# Mutations in a minibinder against a mycobacterial DNA-binding protein

The target was a DNA-binding protein from Mycobacterium sp.

Target sequence: MQKALAPEISTWPEENPQLIGSKCASCSAVVFPRQDRCPHCSAGGMSEVKLPRKGTLVAWTTQGFAPGAPYIGPAGKDFVPFGVGLVQLDDVVRVEARLTESDPEKLKWGMDVELTMIPFATDAEGNEIITFAFQPA

Starting binder sequence: GRTLRAELLDGWTVELDPDDPNRVNVYDEDGEVVMYINVEDDVTWDLTSESRKLLGLGPLDITHTVDADEDTITVIIRLAQ

Co-folded model of the target and the binder:
């Protein structure tokens, strides 16, 4: 059985999943994840907005070590390095996300990326935990 | 080249990649690479503990800040509180 790591931040398992952010009624800022107050102007009029699926890679890191508990992904000898990027979704918002590519020779500033949902971990009951990521487009 | 400023975990070190002016290499106390960081001009990026939770990164609770311009790259890696 598949479960979302954070079911409130995307439309998954709907077809063609989208991340869900907030748009400020006062200053039009868009943010991710959803928030009740605008981080730009402190106003409280935030509405839910579905975010674009495509973007460009603005910055990236790779992580070559497994996080500690309560991290439930691959660890020890099963650990696989992963990428974390800052992705510009159209001209709307920047989102922090896992990347499906972690090879520093393949990750390029400005490369096109697209939202995908990936298996991240298996819980104690055998459920596959799904998280969002961006893949090279 | 750019000046590299860093605040890292105990025993970690950092250098600009000798072959890529936009890449910073971070090493643990054993000299093993633990992170590669891309640093383009005019980028500011704070990976927060809330963001780490959403990404499934767990409670190593590393926050990192990357702030770069034409002259300076600043990398700050801390355990989150």
């Amino acid at each position: 059985m598949q479960k979302a790591l954070a079911p409130e931040i995307s439309t998954w398992p709907e077809e063609n999943p989208q991340l869900i952010g907030s748009k400020c009624a006062s200053c039009s800022a868009v943010v991710f994840p959803r928030q009740d107050r605008c981080p730009h102007c402190s106003a409280g009029g935030m509405s839910e907005v579905k975010l674009p699926r495509k973007g460009t890679l603005v910055a990236w890191t790779t992580q070559g070590f497994a996080p500690g508990a309560p991290y439930i992904g691959p660890a020890g000898k099963d650990f696989v390095p992963f990428g974390v990027g800052l992705v510009q979704l159209d001209d709307v918002v920047r989102v922090e996300a896992r990347l499906t590519e972690s090879d520093p020779e393949k990750l390029k500033w400005g490369m096109d990326v697209e939202l995908t949902m990936i298996p991240f971990a298996t819980d104690a009951e055998g459920n596959e935990i799904i998280t969002f990521a961006f893949q090279p487009a | 080249g750019r000046t590299l400023r860093a605040e890292l975990l105990d025993g970690w070190t950092v250098e600009l990649d000798p072959d890529d002016p936009n890449r910073v290499n971070v090493y643990d106390e054993d000299g093993e690479v633990v992170m590669y960081i891309n640093v383009e001009d005019d980028v500011t990026w704070d990976l927060t503990s809330e963001s780490r939770k959403l990404l499934g990164l767990g409670p190593l609770d590393i926050t990192h800040t990357v702030d770069a311009d034409e002259d300076t790259i600043t990398v700050i890696i801390r355990l989150a509180q």

All structures and outcomes were predicted by computation, and none was measured in an experiment.

Trial 1. W45H replaced a binder strand tryptophan that lay against target Ala59, Trp60, Thr61, Val84, Gly85 and Leu86 and hydrogen-bonded to target Glu96. Predicted binding was about unchanged, and the starting design was retained. Histidine covered less surface but kept the hydrogen bond, suggesting that a smaller ring could serve here.

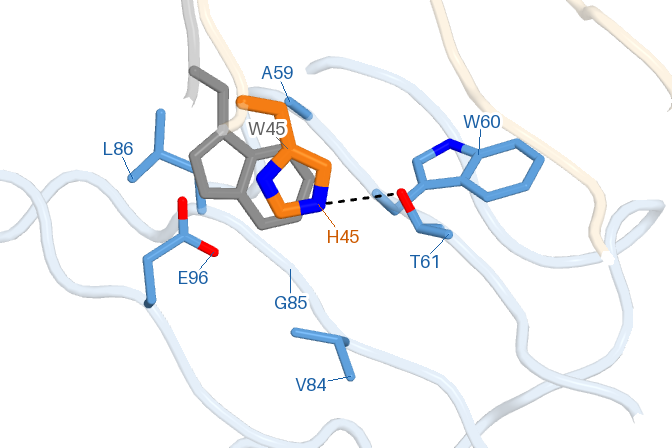
W45H near target Ala59, Trp60, Gly85 and Glu96, with the old side chain gray, the new one orange and target residues blue. Each close-up shows one of several predicted models, with close polar atoms joined by dashes; the text follows the consensus of the predictions, so the two can differ.

Trial 2. V34H changed a binder strand valine that touched target Phe65 and paired its backbone with target Gly64. The variant scored below the starting design. It had no reliable placement, possibly because a larger, polar side chain suited the phenylalanine less well.

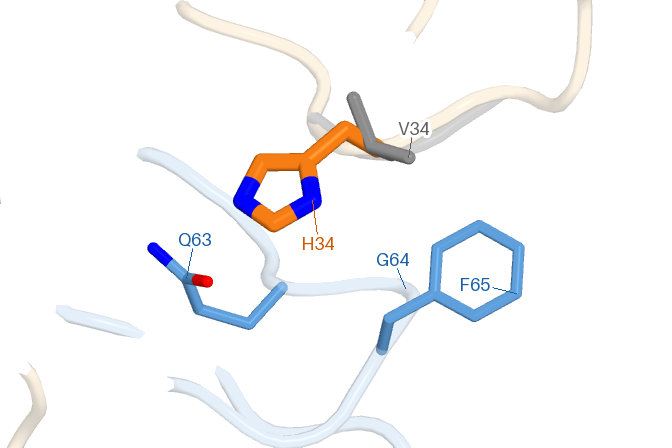
V34H beside target Gln63, Gly64 and Phe65.

Trial 3. L55A+G56A altered a binder helix leucine that contacted target Ala97, Arg98 and Phe132, and the next loop glycine, which grazed the target. Predicted binding was much weaker. No dependable complex emerged; lost hydrophobic bulk or a less flexible turn could have been responsible.

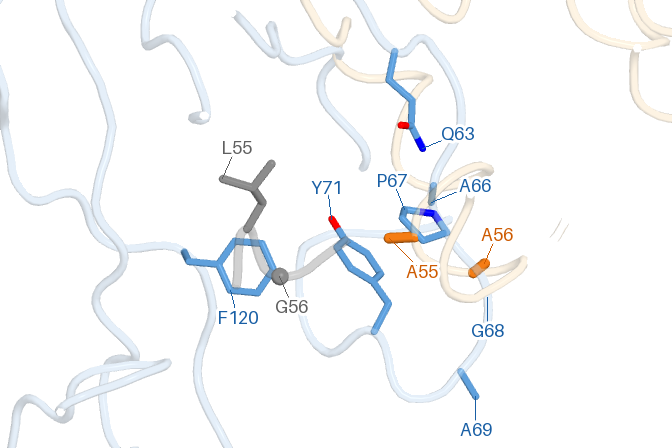
L55A+G56A overlaid on the earlier design's pose, with target Pro67, Tyr71 and Phe120.

Trial 4. E40F+L54S+L55G changed binder loop residue Glu40, which touched target Trp109, and both helix residues Leu54, against target Pro33, and Leu55. The variant scored far below the starting design. Its position was uncertain. Removing two leucines probably stripped the helix of its nonpolar face, although no mutation was isolated.

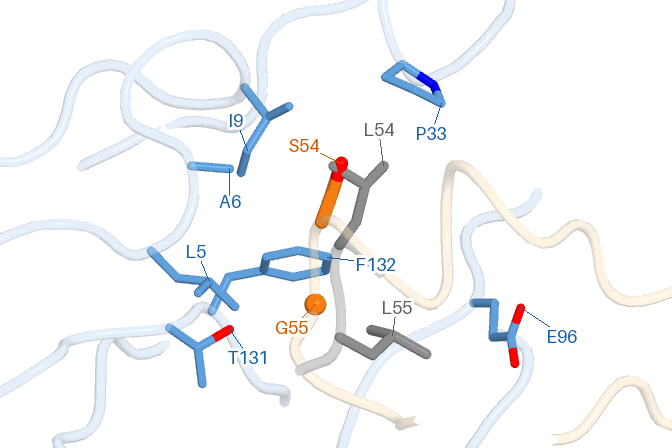
L55G and L54S near target Pro33, Glu96 and Phe132.

Trial 5. Y36I+P59A replaced binder strand residue Tyr36, which touched target Trp60 and Pro104 and hydrogen-bonded through its backbone to target Thr62, and binder loop residue Pro59, against target Pro70. Predicted binding was stronger, and both mutations were carried forward. The new residues kept those contacts, while binder Val39 reached target Ala59 and binder Glu40 gained a backbone bond to target Val58. Isoleucine favors strands and may have helped extend the pairing, but the credit could not be divided.

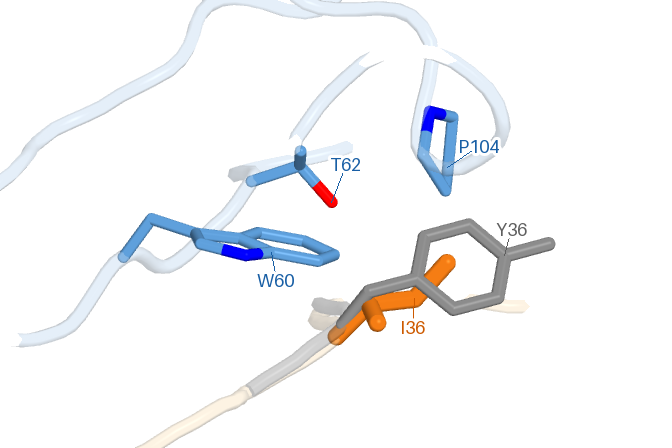
Y36I with target Trp60, Thr62 and Pro104.

Trial 6. E40L+D61Y changed binder Glu40, now against target Val58 and Trp109, and binder strand residue Asp61, which touched target Pro67 and hydrogen-bonded to the backbone of target Gly68. The pair scored below the best design so far. Binder Leu40 kept its packing without the backbone bond, Tyr61 found no stable partner, and binder Asn38 lost a hydrogen bond to target Trp60. These losses together may have outweighed small gains elsewhere.

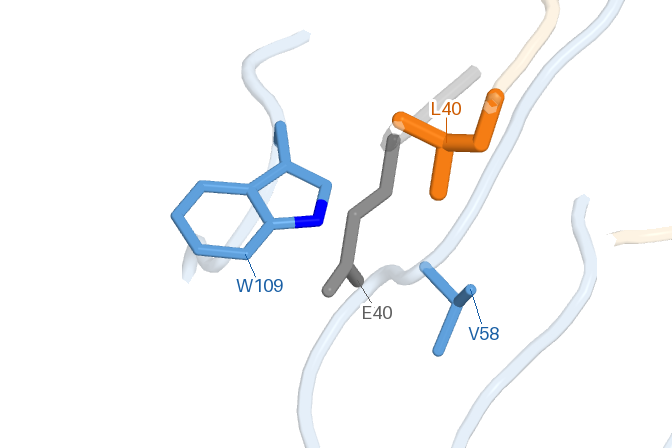
E40L beside target Val58 and Trp109.

Trial 7. I36Q+W45A+L54Q replaced three hydrophobic binder residues: Ile36 on target Trp60 and Pro104, Trp45 in its broad patch, and Leu54 on target Ile9, Phe32 and Pro33. Predicted binding was far weaker. The binder could not be placed with confidence, plausibly because three nonpolar contacts were given up at once.

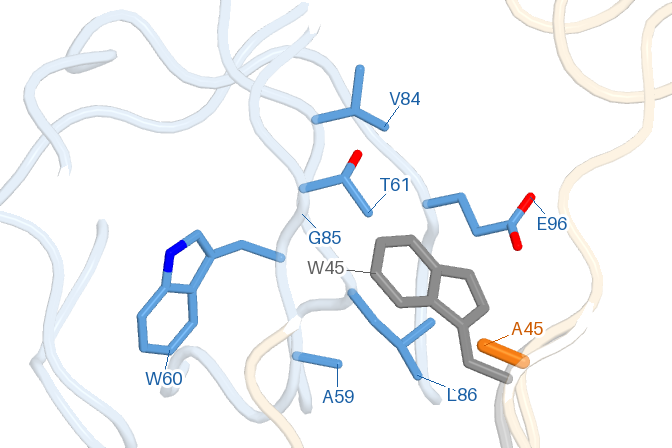
W45A with target Ala59, Trp60, Val84, Leu86 and Glu96.

Trial 8. V34N+W45L+L54V changed binder Val34, beside target Phe65, along with binder Trp45 and Leu54, whose contacts were as in trial 7. This combination scored well below the best design so far. It gave no trustworthy pose. Positions 45 and 54 stayed hydrophobic, so their shape may have mattered, or the polar asparagine may have been at fault.

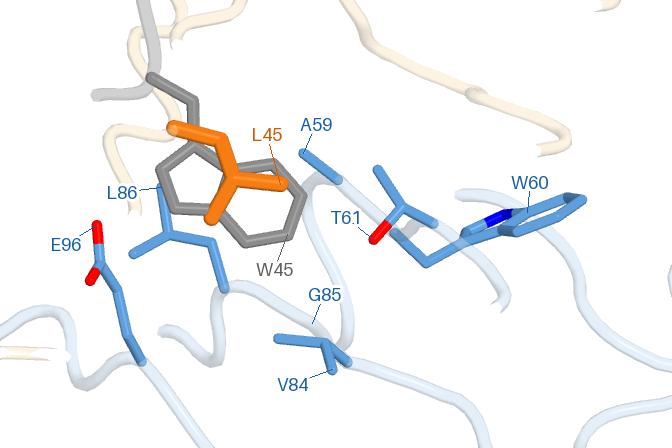
W45L with target Ala59, Thr61, Val84, Leu86 and Glu96.

Trial 9. G56T added a side chain to the binder glycine that lightly brushed target Leu5, Tyr71, Arg98 and Phe120. Predicted binding weakened. Threonine packed against target Leu5 and Phe120, but binder Leu57 lost target Arg98 and binder Ala59 lost target Pro70. A branched residue probably distorted the turn leaving the helix.

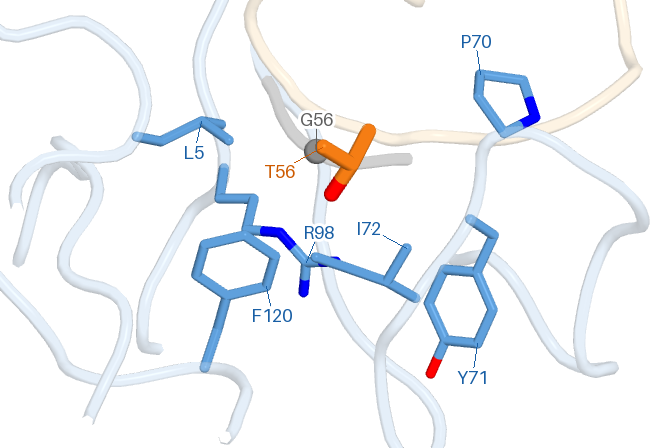
G56T near target Leu5, Tyr71, Arg98 and Phe120.

Trial 10. R23F+W45L replaced binder strand residue Arg23, which formed a salt bridge with target Glu105, and binder Trp45, which spanned the target strands near Glu96. The variant scored far below the best design so far. No reliable arrangement was found, and the loss of the charge pair could not be separated from that of the ring.

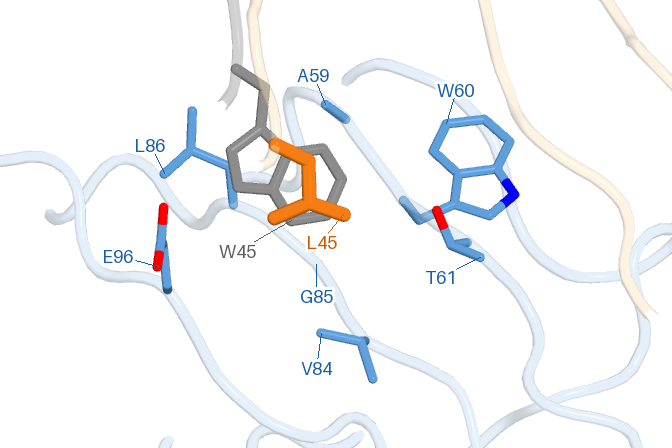
W45L near target Trp60, Gly85, Leu86 and Glu96.

Trial 11. V34N+D46S changed binder Val34, against target Phe65, and binder strand residue Asp46, which only skimmed target Glu96. Predicted binding was much weaker. The pose was again uncertain. Given trial 2, a polar residue at position 34 was the likelier cause.

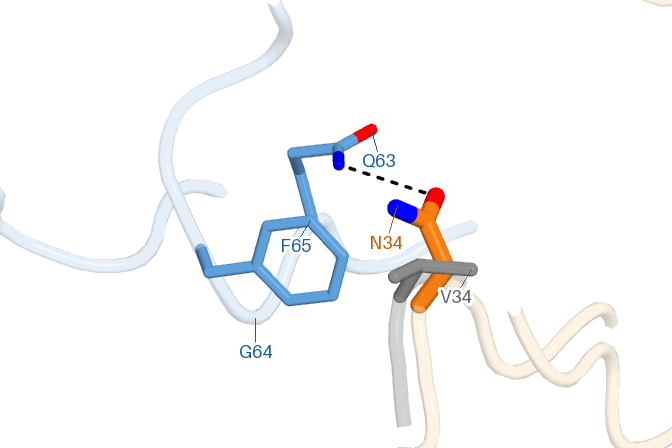
V34N beside target Gln63, Gly64 and Phe65.

Trial 12. E40D+L54Y shortened binder Glu40, next to target Val58 and Trp109, and enlarged binder Leu54, on target Ile9, Phe32 and Pro33. The result scored below the best design so far. Aspartate hydrogen-bonded to target Trp109 but left Val58, and tyrosine traded target Phe32 for Ala6. Binder Ile36, Asn38 and Val39 each lost a contact, suggesting a loosened strand.

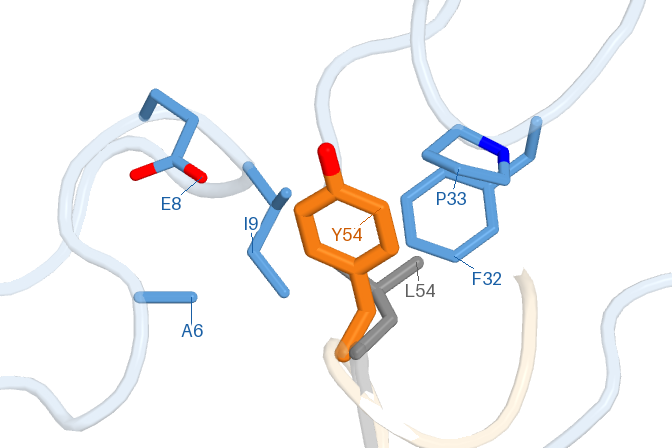
L54Y with target Ala6, Ile9, Phe32 and Pro33.

Trial 13. E40P replaced the same binder glutamate, with its backbone bond to target Val58 and packing on Val58 and Trp109. Predicted binding was stronger, and the mutation was kept. Proline gave up that bond but nestled against target Val58, Ala59 and Trp109, while binder Asn38 gained packing and hydrogen bonds with target Trp109. The rigid ring probably held the loop in a favorable shape, offsetting contacts lost at target Phe65 and Pro70.

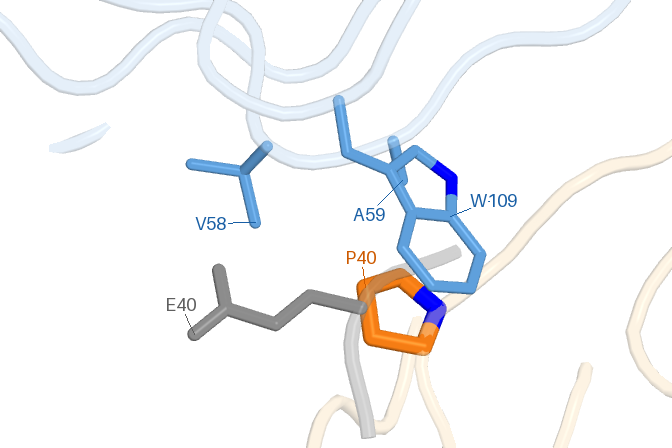
E40P with target Val58, Ala59 and Trp109.

Trial 14. W45F+L60M changed binder Trp45, still hydrogen-bonded to target Glu96, and binder strand residue Leu60, against target Phe65. The variant scored about level with the best design so far and was not adopted. Methionine kept its predecessor's contact, and phenylalanine touched target Thr61, Gly85 and Leu86 without the hydrogen bond. As with histidine, a flat ring appeared sufficient.

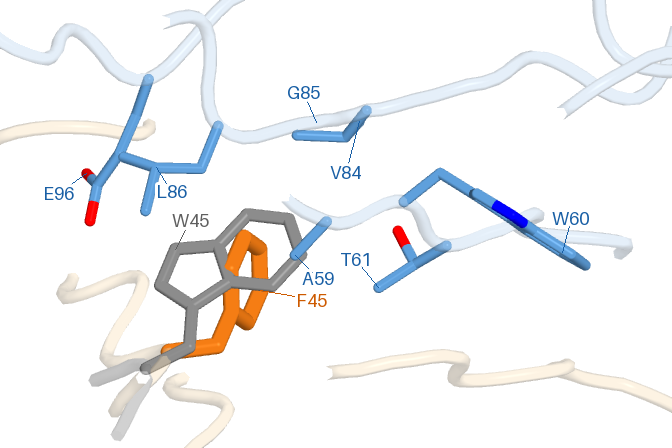
W45F with target Thr61, Gly85, Leu86 and Glu96.

Trial 15. I36M+W45I replaced binder Ile36, on target Trp60 and Pro104, and binder Trp45, in its usual patch. Predicted binding was far weaker. Methionine kept the backbone bonds but lost target Trp60, isoleucine scarcely reached the target, and binder Ser51 lost its hydrogen bond to target Glu96. A short, branched chain probably could not cover the surface as a ring did, though methionine may have contributed.

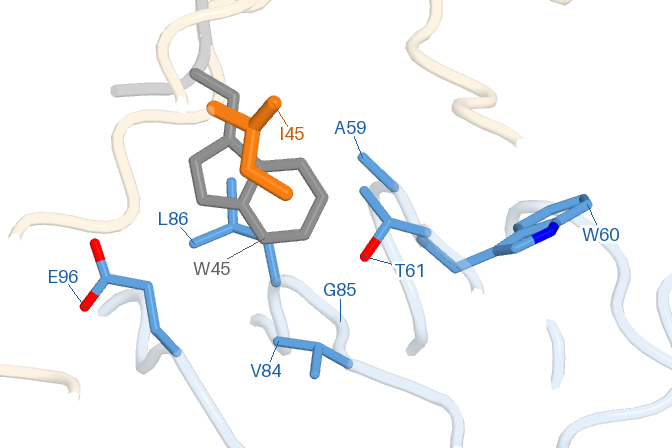
W45I near target Ala59, Thr61, Leu86 and Glu96.

Trial 16. I37M+L47S+L55F changed binder strand residues Ile37, on target Thr61, and Leu47, on target Glu96, plus binder Leu55, on target Glu96, Ala97 and Phe132. The variant scored far above the best design so far, and all three mutations were carried forward. Methionine kept the same partner, serine hydrogen-bonded to target Glu96, and binder Arg52 formed a salt bridge with it. Phenylalanine additionally reached target Val84 and Arg98. Polar partners for the acid and fuller packing beside it probably both helped, but neither was tested alone.

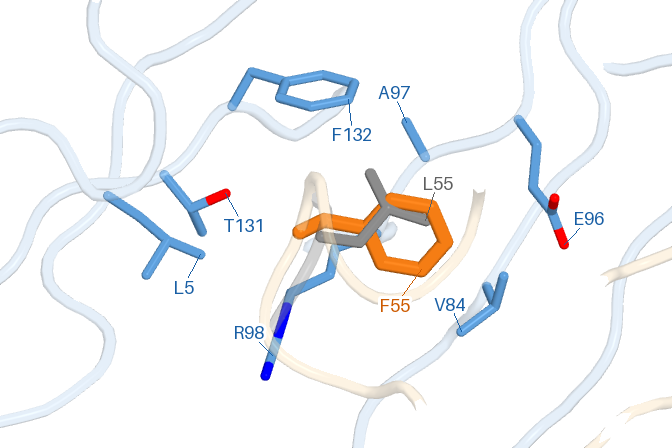
L55F with target Val84, Glu96, Ala97, Arg98 and Phe132.

Trial 17. V33L+L54S+F55W altered binder loop residue Val33, which grazed target Gly64, binder Leu54, on target Pro33 and Phe132, and the new binder Phe55, between target Val84, Arg98 and Phe132. Predicted binding was much weaker. Leucine made no lasting contact, serine touched only target Ile9, and tryptophan lost target Arg98. Lost packing at position 54, an oversized ring at 55, or both could explain the result.

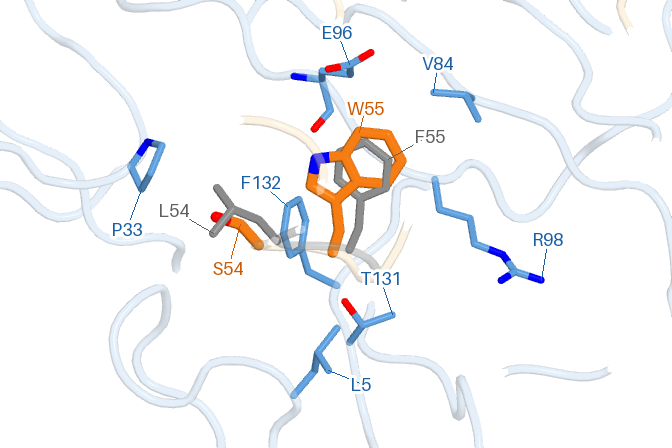
F55W and L54S near target Pro33, Glu96, Arg98 and Phe132.

The best design overall came from trial 16 and carried Y36I+I37M+P40 in its central strand and loop, the last from E40P, together with L47S+L55F+P59A. Its interface was modelled with confidence, and its predicted binding was far stronger than that of the starting design.

Final binder sequence: GRTLRAELLDGWTVELDPDDPNRVNVYDEDGEVVMIMNVPDDVTWDSTSESRKLFGLGALDITHTVDADEDTITVIIRLAQ

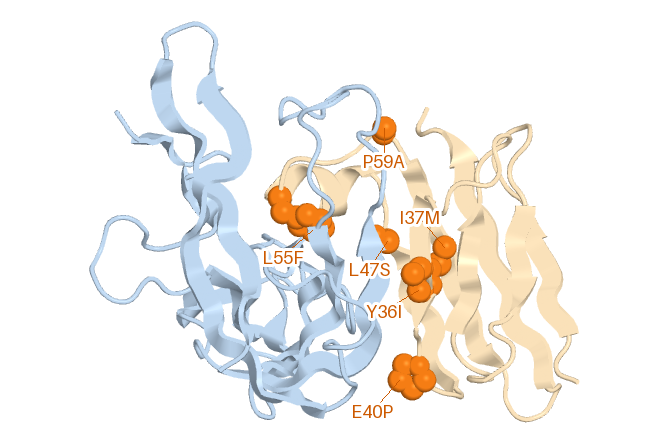
The final complex, with the target pale blue, the binder pale orange and side chains that differ from the start as orange spheres.

The predictions favored a binder strand paired through positions 34, 36 and 38 with target Gly64, Thr62 and Trp60. They preferred valine at binder position 34, isoleucine at 36, and proline at 40, beside target Trp109. Binder position 45 appeared to need an aromatic ring, as tryptophan, histidine and phenylalanine scored similarly. Around target Glu96, the best design placed polar partners in binder Ser47, Ser51 and Arg52. On the binder helix, the predictions favored Leu54 and Phe55 against the patch around target Phe132, followed by Gly56. They disfavored polar residues at binder position 34, nonaromatic residues at 45, replacement of Leu54, very small residues at 55 and a side chain at 56, although most of this evidence came from combined mutations.